The starting design was a 125-residue nanobody (VHH) that sat against a bacterial YcfA family protein, covering a patch of strands, the neighboring loops and the end of a helix.

Target sequence, which may be one domain of the protein: MARTPRLYETRALIRRLEQDGWIGRPGKGDHIVFRHPTRTGRVVVDPGKKEIPIGTLRAIYRMAGWEW

Starting design: QVQLQESGGGLVQAGGSLRLSCAASGRTDSIDAMGWYRQAPGKEREFVATISNGGRTYYADSVKGRFTISRDNAKNTVYLQMNSLKPEDTAVYYCAAIEIIEDYEYGDYSLKVYWGQGTQVTVSS

This is the structural model for those sequences.
Amino acid sequence: MARTPRLYETRALIRRLEQDGWIGRPGKGDHIVFRHPTRTGRVVVDPGKKEIPIGTLRAIYRMAGWEW
Amino acid sequence: QVQLQESGGGLVQAGGSLRLSCAASGRTDSIDAMGWYRQAPGKEREFVATISNGGRTYYADSVKGRFTISRDNAKNTVYLQMNSLKPEDTAVYYCAAIEIIEDYEYGDYSLKVYWGQGTQVTVSS
């Protein structure tokens, strides 16, 4: 089993979203809103936080289709 | 609206190169980004590369360093130079044009995506 560390660090999460084709643009309150051309839903990231809370991160993985 | 025509696909041996082209026509002034996606048999369509109107590029990790996206603004055409091809790159490659629709009321946006018909790339060992 190749361990894939969960991407709690905000910068790493943003980079992975971009590498998977998510398009980010500024939204309300300095948050970044991500949309994807072939997936439904949106991902909202607060770039001011160093880490993503576990519940939020799990929801992002689900929307992105990543293995948790 | 926007019409996209891909070309340049074909059969190539592993290690070889191909260059895909995608010409856009119609209402191209509303397009914020263009890119390439691919779909192998039995798999979902996956991201390959995009280029924004400002020239910023993004690549899937699986193709970074091997594929290069570029744009000829005078011809409304984007290209995907594919080098060091592997059998795993075998797929139908789709051109996409992406229009960003602002939703100022909610501080949000959505995407309108125009797709080409696809061009087959087959990489043999």
């Amino acid at each position: 089993m190749a361990r894939t560390p969960r991407l709690y660090e905000t910068r790493a999460l943003i980079r992975r979203l971009e590498q998977d084709g998510w398009i980010g643009r500024p939204g309300k309150g300095d948050h970044i809103v991500f949309r994807h051309p072939t997936r439904t839903g949106r991902v909202v990231v607060d770039p001011g936080k160093k880490e993503i809370p576990i519940g939020t991160l799990r929801a992002i993985y689900r929307m992105a289709g990543w293995e948790w | 609206q926007v019409q996209l025509q891909e070309s340049g696909g074909g059969l190539v041996q592993a290690g070889g190169s191909l260059r895909l082209s995608c010409a856009a026509s119609g209402r191209t002034d509303s397009i914020d980004a263009m890119g390439w996606y691919r779909q192998a048999p039995g798999k979902e369509r996956e991201f390959v590369a995009t280029i924004s109107n400002g020239g910023r590029t993004y690549y899937a990790d699986s193709v970074k360093g091997r594929f290069t996206i570029s744009r000829d603004n005078a011809k409304n055409t984007v290209y995907l130079q594919m080098n060091s091809l592997k059998p795993e790159d075998t797929a139908v490659y789709y051109c996409a044009a992406i229009e960003i629709i602002e939703d100022y009321e909610y501080g949000d946006y959505s995407l309108k995506v125009y797709w080409g018909q696809g061009t087959q790339v087959t990489v043999s060992s």

The binder's CDR3 loop supplied most of the contacts. Its I98 rested on target I23, while I100 lay against target R25 and E102 formed a salt bridge with that arginine. Binder D108 paired with target R35 and R42, Y109 lay across target R25, V33 and R35, L111 met target R35, H36 and P37, and V113 also touched P37. From the framework, Y37 met target P37, W115 met target T38, and F47 covered target Q19, D20 and G21. In CDR2, Y58 leaned on target E18.

All structures and binding outcomes described here were computed, and none was measured. Each candidate was compared with its parent, the best design up to that point.

## Candidate 1: Y109E

The Y109E variant showed poorer predicted binding. In the parent, this CDR3 tyrosine lay against target R25, V33 and R35, hydrogen-bonded to the backbone of target I23 and V33, and bonded to R35 through its own backbone. Glutamate might seem suited to the nearby arginines, but the variant could not be placed reliably on the target, so its contacts offered no explanation. Y109 was retained.

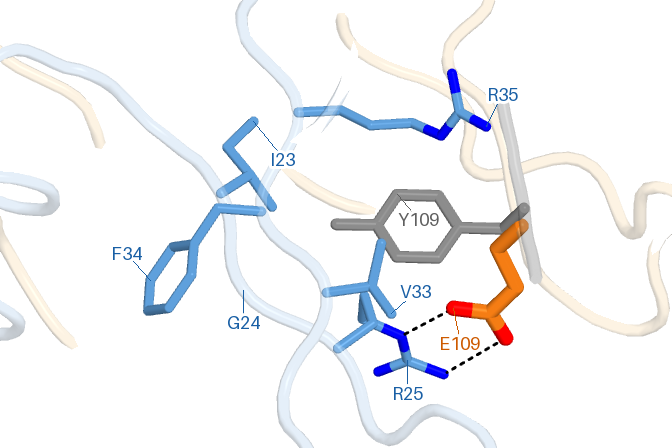
Y109E beside target I23, R25, V33 and R35, with the old side chain in gray, the new one in orange and target residues in blue. These views use one predicted model apiece and draw its polar contacts as dashes; some don't hold up in repeat predictions, and the text doesn't count them.

## Candidate 2: G107Y

The G107Y variant was predicted to bind the target better. Glycine at this CDR3 position only grazed target G27 and K28, whereas tyrosine settled against K28. A lysine has a long hydrocarbon stem on which a ring can rest, so the gain probably came from covering surface that glycine had left open. G107Y was carried forward.

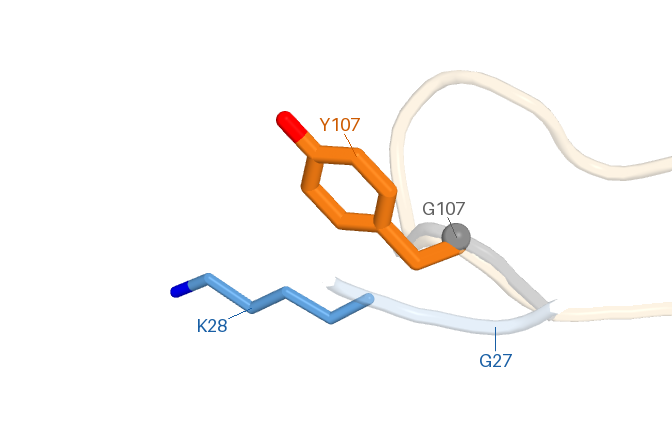
G107Y with target G27 and K28.

## Candidate 3: I100E

In the I100E variant, the binder's modeled hold on the target was essentially unchanged. Like isoleucine, the new CDR3 glutamate lay against target R25, and it also formed a salt bridge there. However, binder E102 lost its own bridge to R25, suggesting that one acid had simply replaced another as the arginine's partner. The edit was not kept.

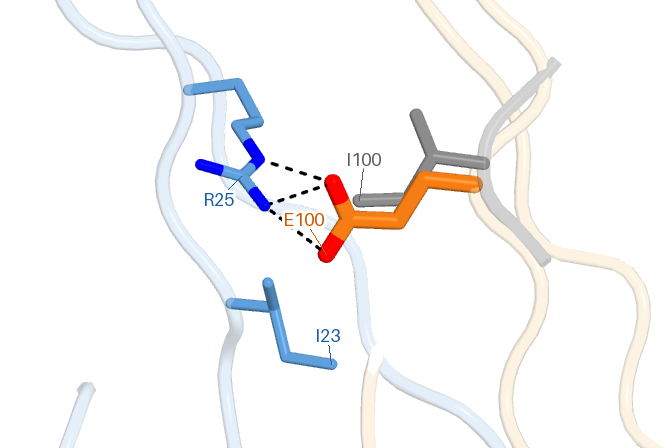
I100E with target I23 and R25.

## Candidate 4: I100V

With I100V in place, predicted binding was about the same as for the parent. Valine, one carbon smaller than isoleucine, still rested on target R25. Together with the glutamate result, this suggested that position 100 could maintain the contact with quite different side chains. I100 stayed.

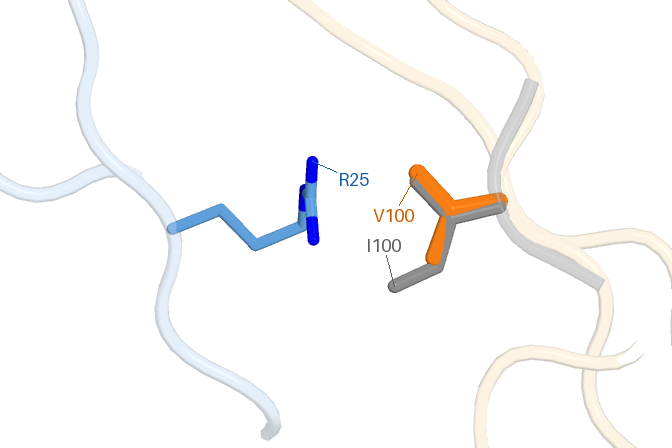
I100V next to target R25.

## Candidate 5: L111Q

Modeling suggested that, upon L111Q, the binder lost much of its affinity for the target. The parent's CDR3 leucine nestled against target R35, H36 and P37, where a strand runs into a loop. Glutamine put a polar amide in place of the branched hydrocarbon tip, and no dependable binding arrangement emerged. Loss of nonpolar packing was a plausible cause, and the edit was dropped.

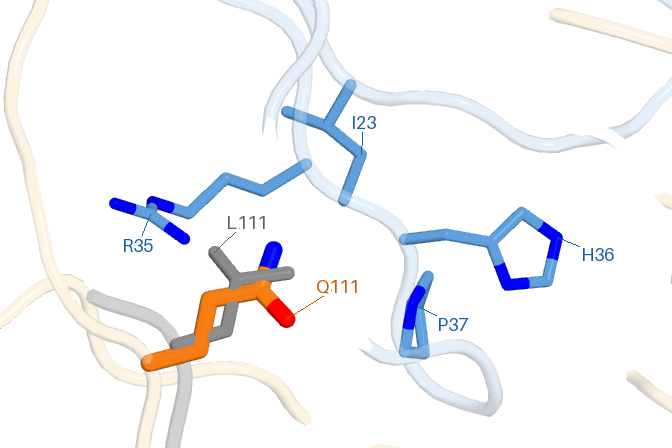
L111Q laid onto the parent's pose, with target I23, R35, H36 and P37.

## Candidate 6: L111E

In the model, L111E appeared to leave the binder far worse at binding the target. The leucine that met target R35, H36 and P37 became an acid, and the geometry of the complex became uncertain. Proximity to R35 did not rescue the glutamate, perhaps because a carboxylate is costly to withdraw from water into a packed site. The parent stood.

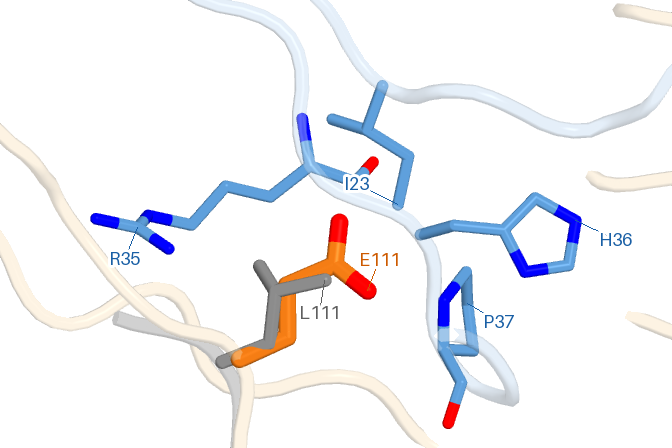
L111E superimposed on the parent's pose, with target I23, R35, H36 and P37.

## Candidate 7: L111A

The L111A variant showed far poorer computed binding. Alanine is nonpolar but has little of the reach that brought leucine against target R35, H36 and P37, and again the binder could not be positioned with confidence. Because this edit added no polar group, it suggested that the site needed leucine's bulk as well as its hydrophobicity. Alanine was not adopted.

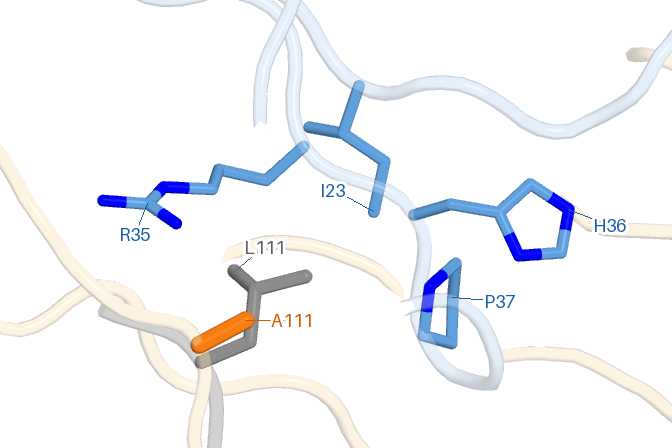
L111A with target I23, R35, H36 and P37.

## Candidate 8: L111K

The L111K variant was expected to bind the target far worse. Lysine introduced a positive charge where leucine had lain against target R35, H36 and P37, and it yielded no trustworthy complex. Repulsion from R35 was possible, but neutral, acidic and small replacements had also fared badly. The simplest shared explanation was the loss of a well-fitted hydrophobic side chain, and L111 was retained.

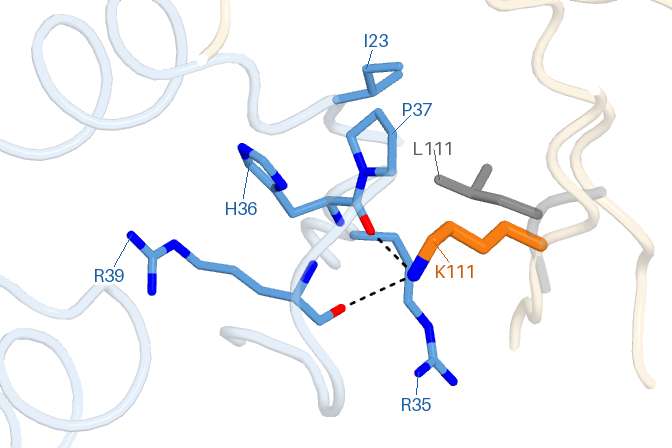
L111K with target I23, R35, H36, P37 and R39.

## Candidate 9: A33I

In the A33I variant, the binder's predicted hold on the target was stronger. Alanine at this CDR1 position made no consistent contact, while the longer isoleucine reached target I23. Binder I98 already rested on that residue, so the edit probably extended a small hydrophobic cluster and shielded more of I23 from water. A33I was carried forward alongside G107Y.

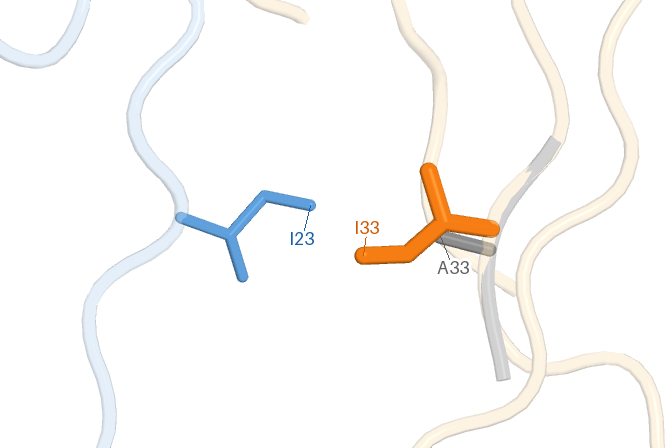
A33I next to target I23.

## Candidate 10: I98Y

With I98Y in place, modeled binding was about the same as for the parent. In that parent, CDR3 residue I98 touched target I23 and P37, and tyrosine did likewise. Elsewhere, binder Y37 gained packing and a hydrogen bond with target H36, and binder Y107 reached target G27. The contacts did not explain why these additions brought no benefit. I98 stayed.

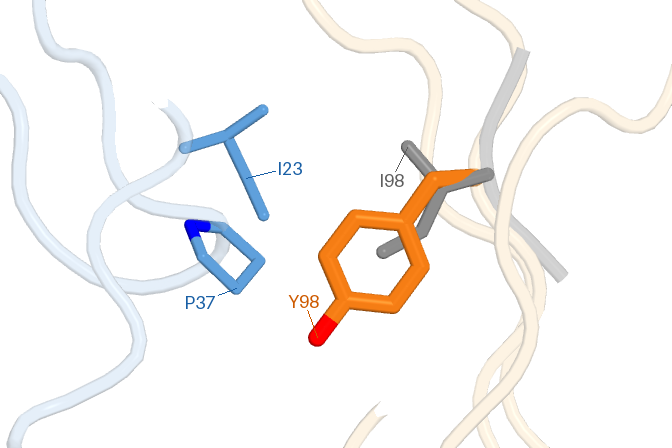
I98Y with target I23 and P37.

## Candidate 11: S110G

Modeling suggested that the binder retained its affinity upon S110G. The CDR3 serine only brushed target R35, and glycine made no lasting contact. Although it lay between two closely engaged binder residues, Y109 and L111, the serine side chain seemed to contribute little. The edit was not kept.

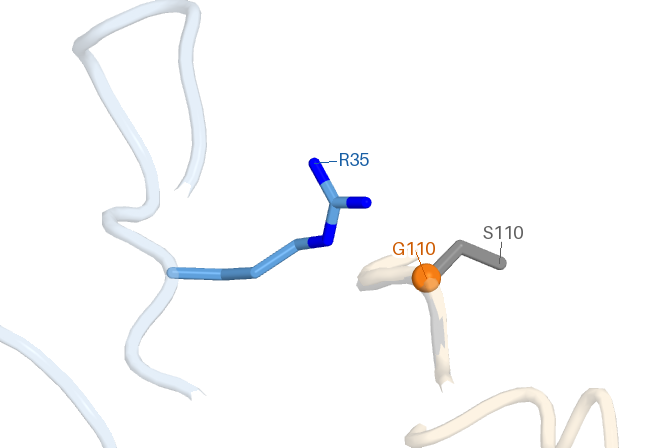
S110G near target R35.

## Candidate 12: Y107W

In the model, Y107W appeared to leave the binder no better or worse at binding the target. Tyrosine rested on target K28, and the larger tryptophan covered both G27 and K28. A single ring apparently captured most of what this surface offered, and Y107 remained.

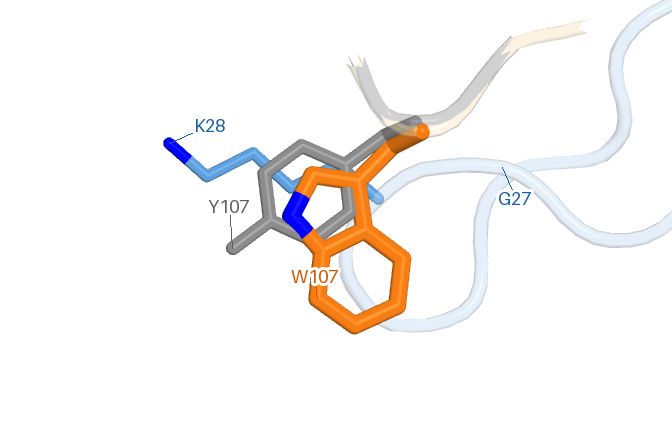
Y107W with target G27 and K28.

## Candidate 13: Y58K

The Y58K variant showed essentially unchanged predicted binding. The CDR2 tyrosine leaned on E18 in the target's helix. Lysine preserved that contact and added a salt bridge to E18, while binder Y107 picked up target G27. Charged groups give up favorable contacts with water when they pair, which may have canceled the benefit of the bridge. The parent was kept.

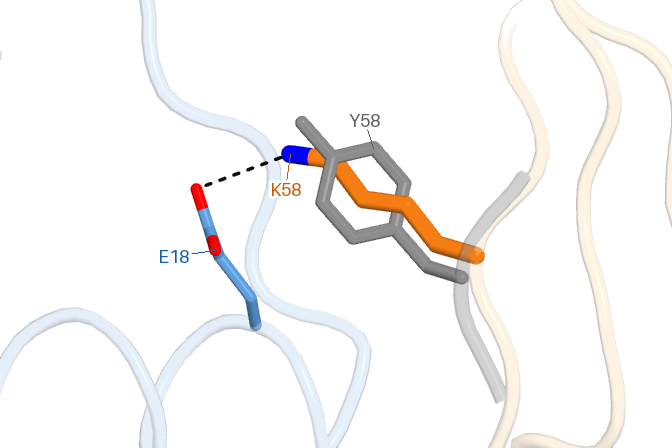
Y58K next to target E18.

## Candidate 14: Y109D

The Y109D variant was predicted to bind about as well as the parent. Aspartate gave up the tyrosine's packing on target V33 and R35 and its hydrogen bonds to the backbone of target I23, V33 and R35. It kept its own backbone bond to R35 and the contact with target R25, where it added a salt bridge. Binder Y107 also reached target G27.

The new bridge may have offset the lost ring. Glutamate had fared worse here, but it is longer and was tested before G107Y and A33I were present, so the effects of side chain and parent could not be separated. Y109D was not adopted.

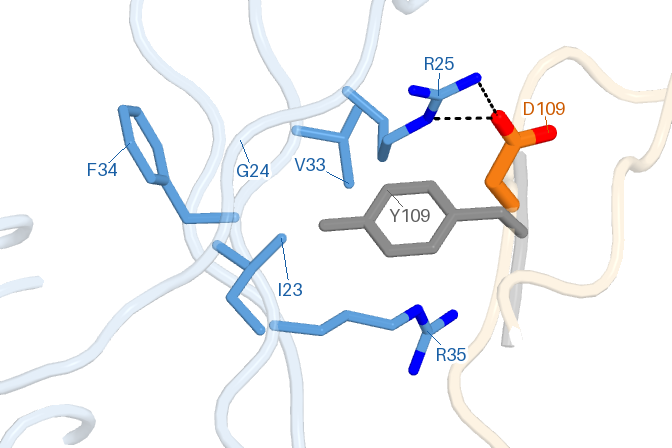
Y109D with target I23, R25, V33 and R35.

## Candidate 15: Y58R

In the Y58R variant, the binder's computed hold on the target was about the same. Arginine kept the tyrosine's contact with target E18 and formed a salt bridge to it. Elsewhere, binder E44 paired with target R39, binder D61 met target Q19, and binder Y107 met target G27. As with lysine, a complementary charge opposite E18 gave no net advantage, and Y58 stayed.

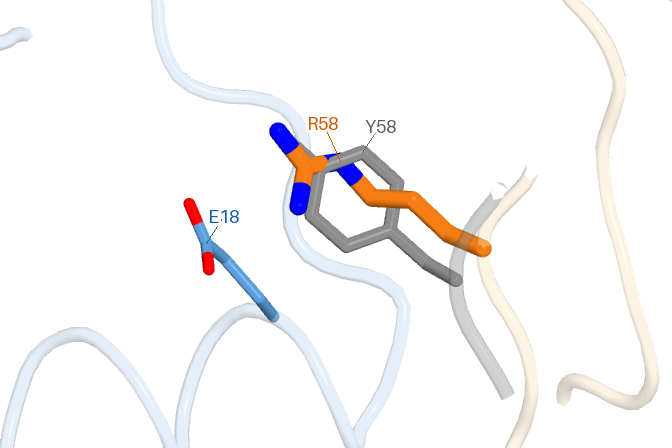
Y58R next to target E18.

## Candidate 16: D108L

With D108L in place, predicted binding was far weaker than for the parent. The CDR3 aspartate formed salt bridges with target R35 and R42 and also lay against R42. Leucine, similar in shape but uncharged, kept that packing and lost both bridges. This pointed to negative charge as the main contribution of the position, and D108 was retained.

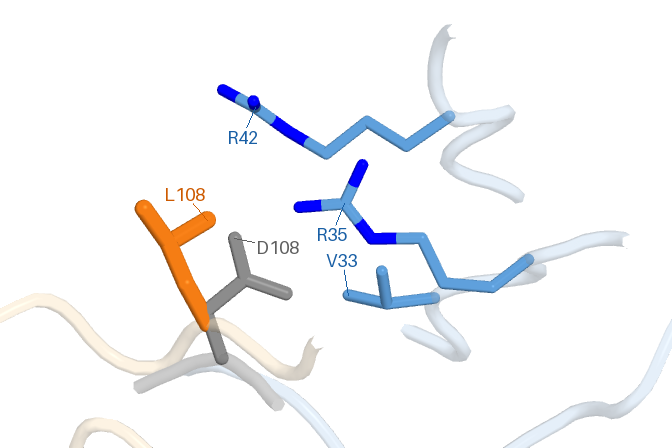
D108L with target V33, R35 and R42.

## Candidate 17: Y109F

Modeling suggested that, upon Y109F, the binder gained affinity for the target. Removing the hydroxyl was accompanied by loss of the tyrosine's hydrogen bonds to the backbone of target I23, V33 and R35. The ring still lay on target R25, V33 and R35 and now also met target F34. The residue's own backbone bond to R35 persisted, and binder Y107 reached target G27.

The hydroxyl's bonds may not have repaid the cost of burying it, and the ring may have seated better without it. Y109F was carried forward.

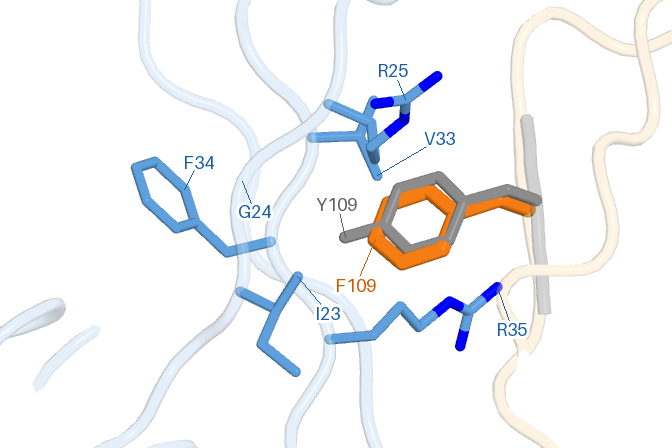
Y109F with target I23, R25, V33, F34 and R35.

## Candidate 18: D108Y

In the model, D108Y appeared to leave the binder worse at binding the target. Tyrosine only skimmed target R35 and R42, the arginines with which aspartate had formed salt bridges. Aromatic rings can stack on arginine, but no close contact of that kind appeared here. As with leucine, loss of the charge was the likely cause, and D108 stayed.

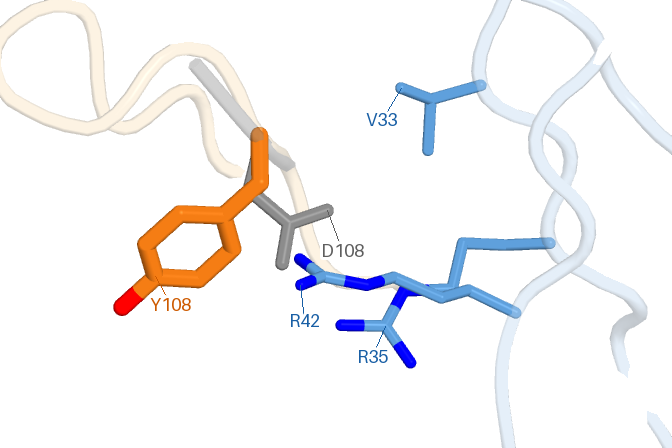
D108Y with target V33, R35 and R42.

## The best design

Final sequence: QVQLQESGGGLVQAGGSLRLSCAASGRTDSIDIMGWYRQAPGKEREFVATISNGGRTYYADSVKGRFTISRDNAKNTVYLQMNSLKPEDTAVYYCAAIEIIEDYEYYDFSLKVYWGQGTQVTVSS

The best design was A33I+G107Y+Y109F. It was predicted to bind far better than the starting design, and its interface was modeled with confidence. Each edit had improved on its own parent and added packing: binder I33 on target I23, binder Y107 on target K28 and ultimately G27, and binder F109 on target F34. The original salt bridges and framework contacts remained.

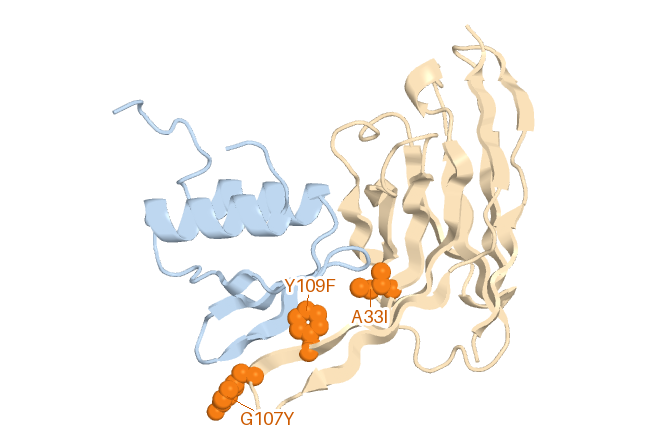
The final complex, with the target in pale blue, the binder in pale orange and the side chains that differ from the start as orange spheres.

## What the predictions favored

The predictions favored a CDR3 built around target R35, with an acid at binder position 108 to pair with target R35 and R42, and leucine at 111 to fit against target I23, R35, H36 and P37. At binder position 109, phenylalanine did best on the surface formed by target R25, V33, F34 and R35, although aspartate had matched tyrosine. Around this core, the models preferred isoleucine at binder position 33 to reach target I23 and an aromatic ring at 107 to cover target K28.

The changes to avoid were removing the charge at binder position 108 and placing a small, polar or charged residue at 111. Glutamate at 109 was also unfavorable in the one parent tested. Binder positions 58, 98, 100 and 110 tolerated the edits tried without gaining from them. Added salt bridges to target E18 or R25 did not raise predicted affinity, whereas every improvement came with added packing and left the existing charge pairs intact.